Interviewer: Which surface of the divalent-cation tolerance protein CutA, from Hyphomicrobiales, does this antibody Fv cover?

The target sequence: MQQNDKPVFIYSTFPSKESAEGAGGRLVDQGLAACVNILPGMTSIYIWEGKRHQDSEVVMIVKTTAGLADRVIAEARRMHPYDNPALVVLPLAGGSAPFLDWIRQQTREPQTP

The starting heavy-chain and light-chain sequences: VH: QVQLVQSGSELKKPGASVKVSCKASGYTFTSHKMNWVRQAPGQGLEWMGWIDTYTGEPTYAQGFTGRFVFSLDTSVSTAYLQISSLKAEDTAVYYCARKTGMIGPSDLSRGGMGVWGQGTTVTVSS VL: DIQMTQSPSTLSASVGDRVTITCRASQSVGKGLAWYQQKPGKAPKLLIYKASTLQSGVPSRFSGSGSGTEFTLTISSLQPDDFATYYCQQYLNIPLTFGQGTKLEIK

Computed backbone of the complex, before any changes:
């Protein structure tokens, strides 16, 4: 069994569709993600510095492998407008085998020439 | 007290290099990205990019992807801006800055830049 | 890249006046907009973030409004200390971008 090859999702939030598209596009172009899903229309509610905040945000779901997750997180953090963005790994209990295989095939460790 | 203290002004000739330091105190250095902002004489503010102080990974704005290098020394809570092959057009005040507020859940870094260094003037003159 | 355009570029006003500075974004930036004040030889000072949230220690005569593409900074009764250059900035999309500045001068 190859633990590094196991598909995972990465749940993340962004302040705008444009910022999510920028980060997600680069992750896909670099082969760090098989795809990303960008879901606008999210409302976040939280307390920060003693005050209640309500903001419109965007959810991005990254489809990748366990072995690439740390690289995905580092690259996404680099491009992220937030200092402490949500970037959390969601393990998969299973799924459609052809789709899970597709994730593995579309993601590869970056190759140095 | 949260503070960013930059190194002193520099007078350089074209072709030289300069390394500006920005020492942070009063907070956990790795909690906030460090921004670099340029202001040429009589001009507006220009975002050069930032460095993720947790990972050490820099991001550069277009136009700053060549001769400009951001780096860190986390052991002394210091960020650096290095400019190589200096040109007269690099004459400017260079600021480090971080976003306002405490670190917290992912949404808390939505503030503007509330903490600024005092600025470092780099003058490139033959 | 999201371009931020301020108007006017220069504003002449007298102590006690109400002044308004406008910032337009080329694309929506939601409420991810900050206002800064800068005096000659000094670092910029954050006045307002999140379009309308006043930074701690900033006098209440400063206020901000707007969302999306249109934003305003208002000074309700201009004081001598308020003559400076003002910048807007969007901070939710990279590259982060500033407006070109508005110089507020004494009439």
């Amino acid at each position: 069994m190859q633990q590094n090859d196991k598909p995972v999702f990465i749940y993340s939030t962004f302040p705008s569709k444009e910022s999510a598209e920028g980060a997600g596009g680069r992750l896909v172009d670099q082969g760090l993600a098989a795809c990303v899903n960008i879901l606008p229309g999210m409302t976040s509610i939280y307390i920060w510095e003693g005050k209640r905040h309500q903001d419109s945000e965007v959810v991005m779901i990254v489809k990748t492998t366990a072995g690439l997750a740390d690289r995905v997180i580092a690259e996404a953090r680099r491009m992220h407008p937030y200092d402490n963005p949500a970037l959390v790994v969601l393990p998969l209990a299973g799924g459609s085998a052809p789709f899970l295989d597709w994730i593995r095939q579309q993601t590869r460790e970056p190759q140095t020439p | 007290q949260v503070q960013l203290v930059q190194s002193g002004s520099e007078l350089k000739k074209p072709g030289a290099s300069v390394k500006v330091s920005c020492k942070a105190s009063g907070y956990t250095f790795t909690s906030h990205k460090m921004n670099w902002v340029r202001q040429a004489p009589g001009q507006g503010l220009e975002w050069m990019g930032w460095i993720d102080t947790y990972t050490g990974e820099p991001t550069y704005a277009q136009g700053f992807t060549g001769r400009f290098v951001f780096s860190l020394d986390t052991s002394v809570s210091t960020a650096y801006l290095q400019i190589s092959s200096l040109k007269a057009e690099d004459t400017a005040v260079y600021y480090c800055a971080r976003k306002t507020g405490m670190i917290g859940p992912s949404d808390l870094s939505r503030g503007g830049m509330g903490v600024w260094g005092q600025g470092t003037t780099v003058t490139v003159s033959s | 890249d999201i371009q931020m355009t301020q108007s006017p570029s220069t504003l002449s006003a007298s102590v006690g006046d109400r002044v308004t500075i406008t910032c337009r974004a080329s694309q929506s930036v939601g409420k991810g907009l900050a206002w800064y004040q800068q005096k000659p030889g000094k670092a910029p000072k954050l006045l307002i973030y999140k379009a309308s949230t006043l930074q701690s220690g900033v006098p209440s005569r400063f206020s901000g409004s707007g969302s999306g593409t249109e934003f305003t900074l208002t000074i309700s009764s201009l004081q001598p200390d308020d003559f400076a250059t003002y910048y807007c900035q969007q901070y939710l999309n990279i590259p982060l971008t500033f407006g070109q500045g508005t110089k507020l001068e004494i009439k």

Designer: It covers a helix end bearing R77 and R78, the following loop through N84, strands carrying Y46, W48 and D55, and a patch around S16. Numbering is sequential along each chain. All structures and effects on binding here are a model's predictions, presumably reasonable guesses, and none is measured.

Interviewer: The first step is heavy-chain G101R + light-chain L92Y. What do those positions touch?

Designer: G101, in CDR-H3, grazes the target's W48 and E49, while L92, in CDR-L3, rests on its P15. Computed binding goes down sharply, and no reliable pose emerges. Either larger side chain might crowd the interface. The starting design remains the running best.

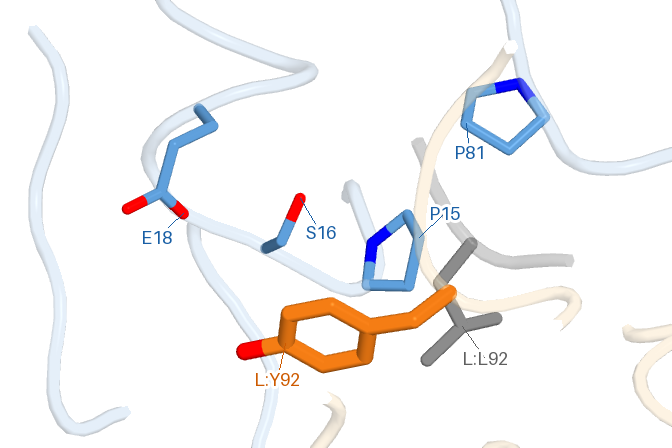
Light-chain L92Y near target P15, S16, E18 and P81, with the old side chain gray, the new one orange and target residues blue. Throughout, dashed lines are the polar contacts of just the one model drawn; a bond that most other predictions lack is treated as absent in the text.

Interviewer: And heavy-chain T100P + light-chain L92Y?

Designer: T100, in CDR-H3, has no consistent contact, and L92 lies against the target's P15. This variant is far less likely to bind, by the model, which cannot place it with confidence. The tyrosine is a suspect common to both steps, but proline could also distort CDR-H3. Neither is kept.

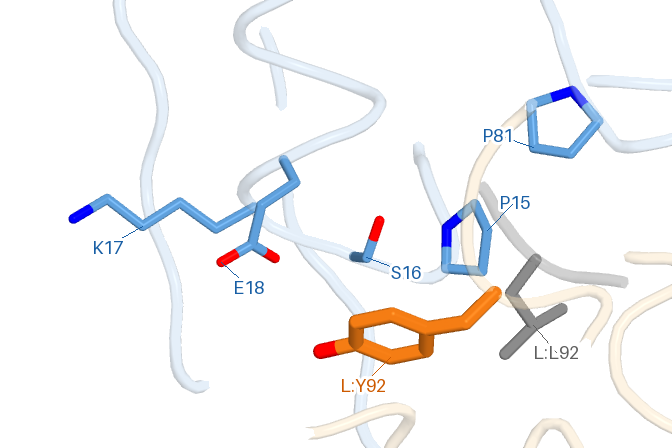
Light-chain L92Y beside target P15, S16, K17, E18 and P81.

Interviewer: What about heavy-chain K99L + G104F?

Designer: Both sit in CDR-H3. K99 hydrogen-bonds to the target's P81 backbone, and the G104 backbone to its N84. The pair is predicted to weaken binding greatly and is dropped. With no dependable pose, I can only suggest that a lost polar anchor, a ring crowding the loop, or both are responsible.

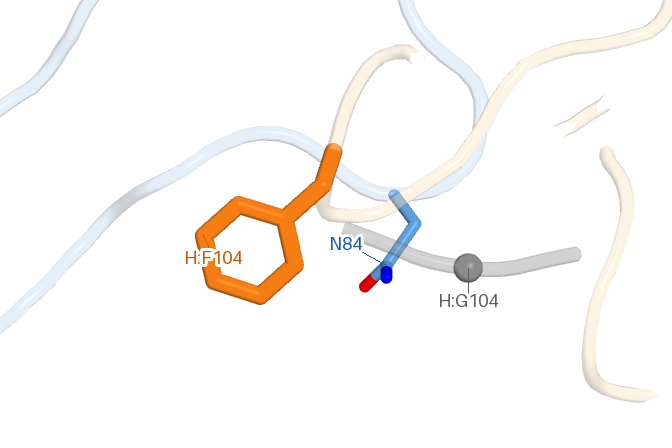
Heavy-chain G104F next to target N84.

Interviewer: What happens with heavy-chain R110H?

Designer: This CDR-H3 arginine forms salt bridges with the target's D55 and E57 and a hydrogen bond with Y82. Computed binding hardly moves, so the running best stands. Histidine touches and hydrogen-bonds to D55 alone, suggesting that the salt bridges contribute less than their appearance implies.

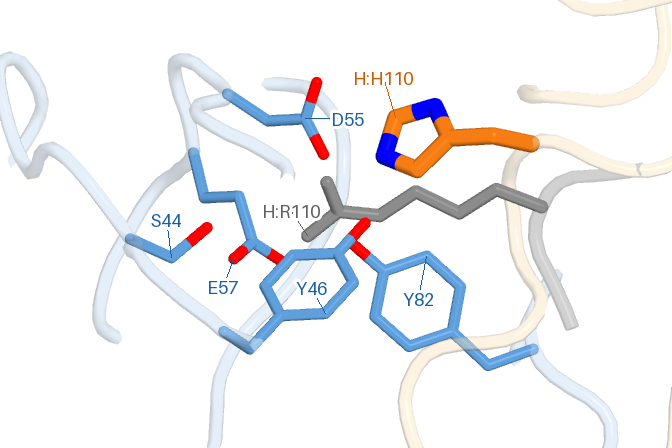
Heavy-chain R110H among target Y46, D55, E57 and Y82.

Interviewer: Suppose we take heavy-chain P105A + L108A.

Designer: In CDR-H3, P105 brushes the target's N84 and L108 leans on its W48. Computed binding goes down, and the pair is discarded. Neither alanine holds a contact, although heavy-chain M102 now reaches W48. The cost may come from less hydrophobic cover or from losing proline's stiffness.

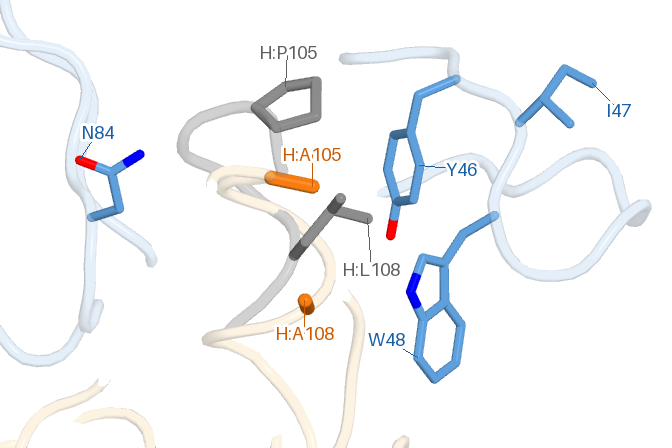
Heavy-chain P105A + L108A near target Y46, W48 and N84.

Interviewer: How does heavy-chain G104R + light-chain N93D fare?

Designer: The G104 backbone bonds to the target's N84, and N93, in CDR-L3, hydrogen-bonds to S16 and the S19 backbone. The model finds this variant much less likely to bind and gives no trustworthy pose, so it is set aside. Arginine may not fit where glycine does, and aspartate loses a hydrogen-bond donor while adding charge near the target's E18.

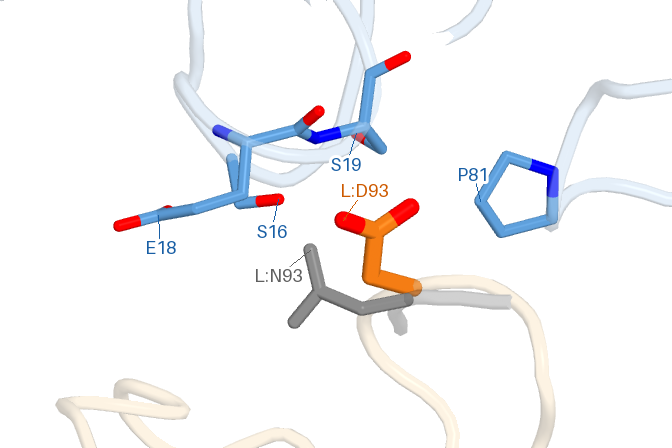
Light-chain N93D with target S16, E18, S19 and P81.

Interviewer: What does heavy-chain D52I do?

Designer: D52, in CDR-H2, makes a salt bridge with the target's R77. The substitution is predicted to weaken binding, so aspartate stays. Isoleucine still touches R77 but cannot balance its charge, and contacts with the target's R78, D83 and N84 slip elsewhere. This charge pair appears to matter.

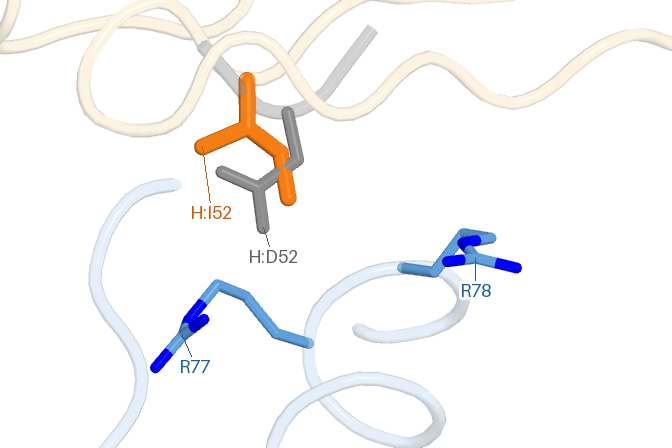
Heavy-chain D52I facing target R77 and R78.

Interviewer: Next is heavy-chain Y54W + S109G.

Designer: Y54, in CDR-H2, lies against the target's R77. S109, in CDR-H3, touches Y82 and D83 and hydrogen-bonds to the D83 backbone. Computed binding goes up, making this the running best. Tryptophan stays on R77, while glycine only skims Y46, W48 and D55, and backbone hydrogen bonds from heavy-chain K33 and G104 disappear. A broader ring may suit arginine, or glycine may let the loop resettle, but I cannot separate the two.

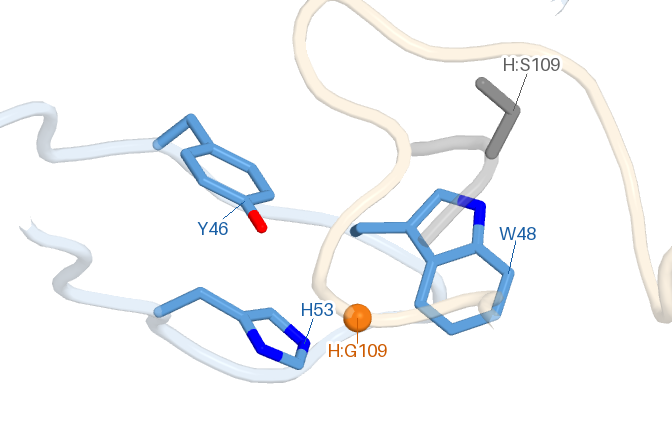
Heavy-chain S109G near target Y46, W48 and H53.

Interviewer: On that background, what about heavy-chain K33Y + I103A?

Designer: K33, in CDR-H1, hydrogen-bonds to the target backbone at R77, H80 and Y82, and I103, in CDR-H3, rests on N84. Computed binding goes down steeply, leaving no credible pose, and neither is retained. Lysine's charged tip suits the exposed carbonyls at a helix end, which tyrosine probably cannot satisfy together. Trimming I103 could also contribute.

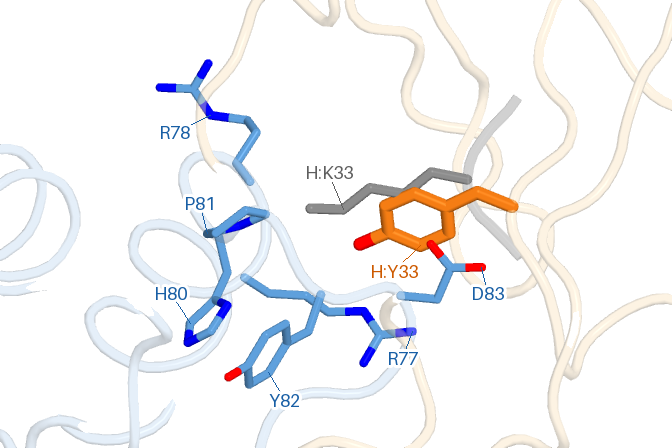
Heavy-chain K33Y beside target R77, H80, Y82 and D83.

Interviewer: And heavy-chain I103L + light-chain Y91M?

Designer: I103 sits against the target's N84, while Y91, in CDR-L3, just reaches P81. They are predicted to weaken binding substantially, and the running best is unchanged. Leucine leaves N84 and grazes W48, methionine stays marginal at P81, and heavy-chain R110 gains bonds to the target's P15 and S56 backbones. That suggests CDR-H3 rearranges, perhaps because it needs isoleucine's branching or the tyrosine's support.

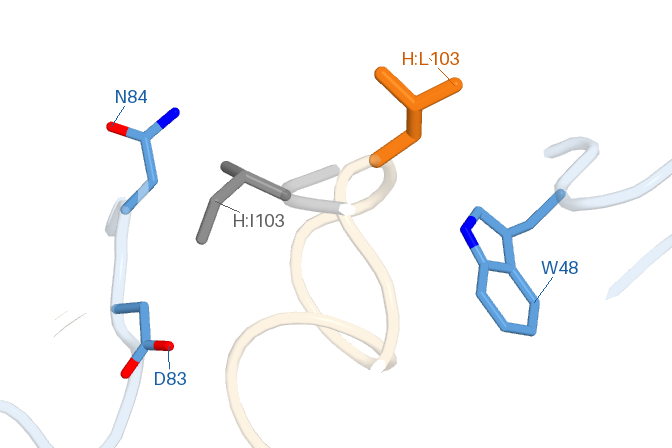
Heavy-chain I103L with target W48, D83 and N84.

Interviewer: What follows from heavy-chain T59Y?

Designer: T59, in CDR-H2, hydrogen-bonds to the target's R78 backbone. With tyrosine the design is more likely to bind, by the model, and becomes the running best. The ring lies against R78, and that broad contact with arginine plausibly outweighs the lost hydrogen bond.

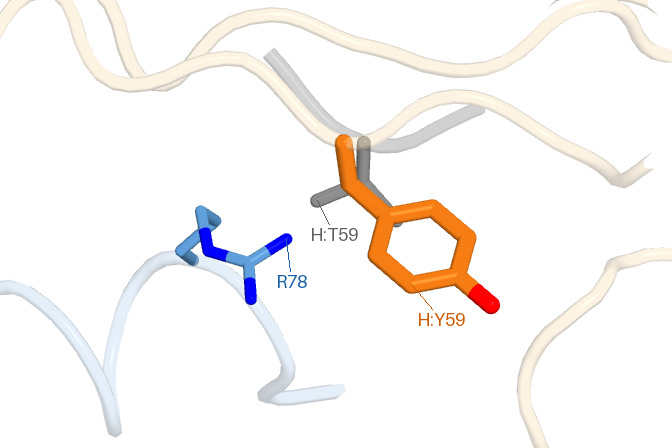
Heavy-chain T59Y alongside target R78.

Interviewer: How about light-chain G30Y?

Designer: G30, in CDR-L1, makes no lasting contact. Predicted binding is essentially level, so glycine stays. Tyrosine does reach the target's S16, but a small polar residue at the rim probably offers a ring little surface to bury.

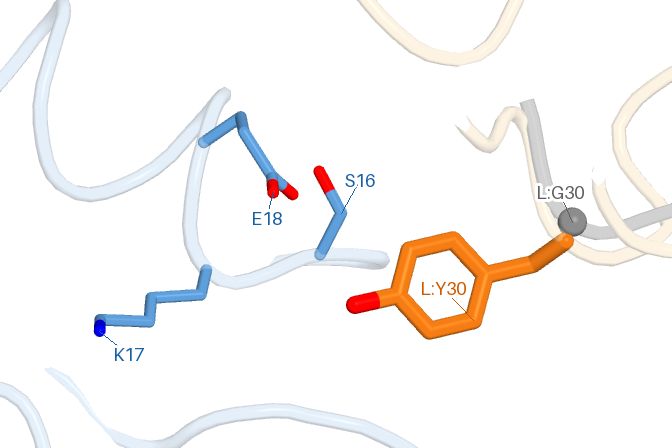
Light-chain G30Y near target S16, K17 and E18.

Interviewer: Now consider heavy-chain E57G + light-chain Y49I.

Designer: E57, in CDR-H2, rests against the target's R78, and Y49, a framework residue, brushes W48. The pair is predicted to strengthen binding and joins the running best. Glycine scarcely meets R78 and isoleucine has no stable contact, but heavy-chain P105 gains the target's Y46, and heavy-chain S106 touches and hydrogen-bonds to Y82. The benefit may be indirect, with either smaller residue letting the loops seat differently.

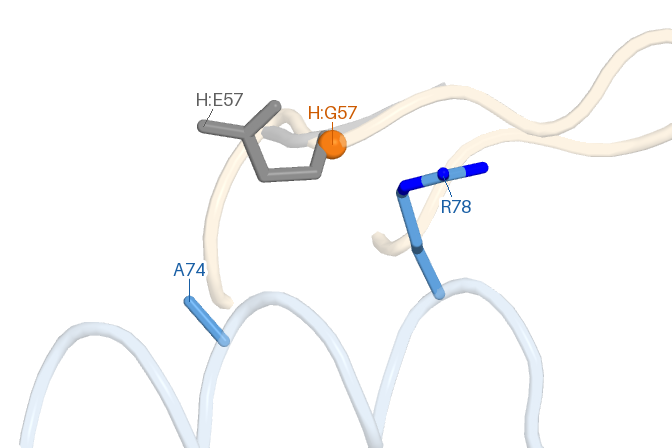
Heavy-chain E57G beside target A74 and R78.

Interviewer: Where does heavy-chain L108H lead?

Designer: In the running best, L108 now lies against the target's D55. Computed binding stays about the same, and leucine is retained. Histidine meets Y46 instead, and heavy-chain M102 gains E49, while heavy-chain P105 loses W48 and S106 loses its bond to Y82. The gains and losses seem to cancel.

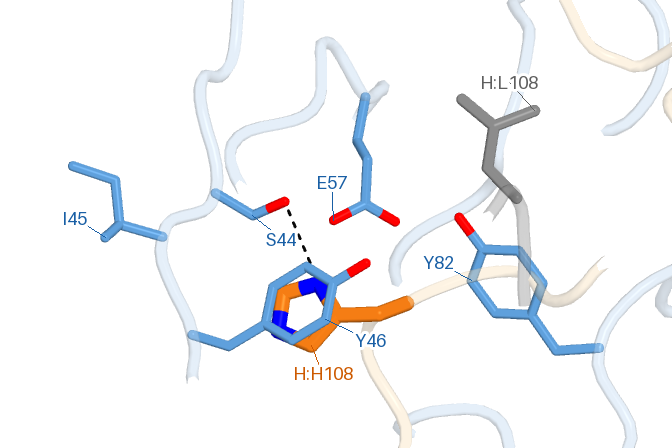
Heavy-chain L108H among target S44, Y46, E57 and Y82.

Interviewer: What about heavy-chain K99L by itself?

Designer: K99 still hydrogen-bonds to the target's P81 backbone. Computed binding goes down, so lysine stays. Leucine has no donor and only skims P81 and D83, and heavy-chain S106 loses Y82. This supports lysine as an anchor. The larger fall with G104F may involve the phenylalanine, though the background differs.

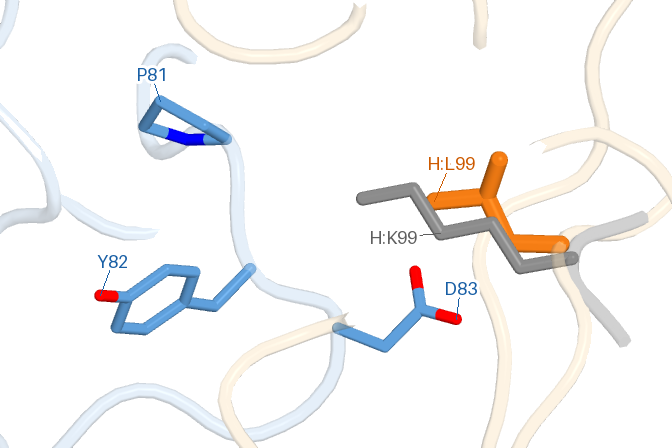
Heavy-chain K99L near target P81, Y82 and D83.

Interviewer: And light-chain Y91T + N93S?

Designer: Y91 lightly touches the target's P81, and N93 bonds to S16 and the S19 backbone. By the model, this design is less likely to bind, and it goes no further. Threonine holds no contact, serine seems too short for asparagine's bonds, and light-chain K50 loses its salt bridge with the target's D55. Either substitution could loosen this side of the interface.

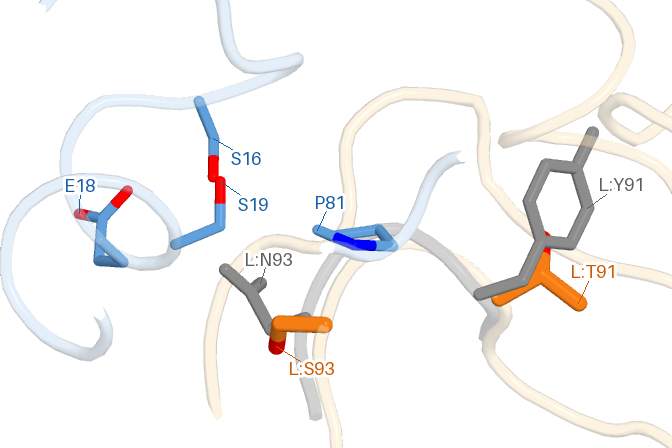
Light-chain Y91T + N93S with target S16, E18, S19 and P81.

Interviewer: What comes of heavy-chain R110G + light-chain L92G?

Designer: R110 now lies on the target's W48, and L92 covers P15 and S16. Together the glycines are predicted to weaken binding and are not adopted. G110 hardly reaches W48, and G92 makes a backbone hydrogen bond to S16 while light-chain N93 loses its own. Lost side-chain packing at either site is a plausible cause.

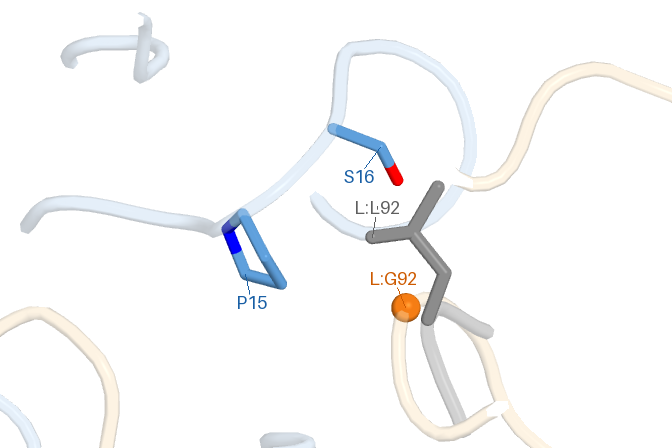
Light-chain L92G beside target P15 and S16.

Interviewer: Which design is best overall?

Designer: The one with heavy-chain Y54W + E57G + T59Y + S109G and light-chain Y49I. It has a confidently modelled interface and is far more likely to bind than the start, by the model.

Its sequences: VH: QVQLVQSGSELKKPGASVKVSCKASGYTFTSHKMNWVRQAPGQGLEWMGWIDTWTGGPYYAQGFTGRFVFSLDTSVSTAYLQISSLKAEDTAVYYCARKTGMIGPSDLGRGGMGVWGQGTTVTVSS VL: DIQMTQSPSTLSASVGDRVTITCRASQSVGKGLAWYQQKPGKAPKLLIIKASTLQSGVPSRFSGSGSGTEFTLTISSLQPDDFATYYCQQYLNIPLTFGQGTKLEIK

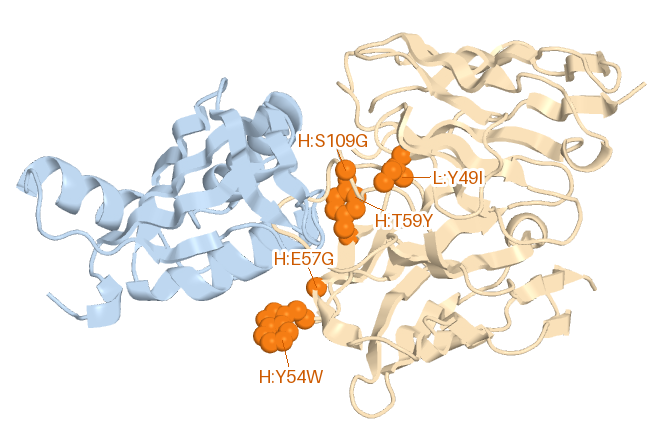
The whole final complex, with the target pale blue, the binder pale orange and side chains that differ from the start as orange spheres.

Interviewer: So what does this target want from a binder?

Designer: The predictions favor heavy-chain lysines at 33 and 99 to bond with the target backbone between R77 and Y82, and heavy-chain aspartate at 52 to pair with R77. They favor heavy-chain aromatics along that helix end: W50 by H80 and P81, W54 on R77, and Y59. Only Y59 improves computed binding in isolation, and its R78 contact is not evident in the final model.

In heavy-chain CDR-H3, they favor I103 against the target's N84, and P105 and S106 against its aromatic Y46, W48 and Y82, with histidine tolerated at 108 and, in the starting design, at 110. Light-chain L92 and N93 provide modest hydrophobic cover and an amide for the target's P15, S16 and S19.

The predictions argue against hydrophobic replacements for the charged anchors. With less certainty, since those substitutions come in pairs, they also disfavor bulk at heavy-chain 101 and 104, tyrosine at light-chain 92, and replacing heavy-chain I103 or light-chain Y91 and N93.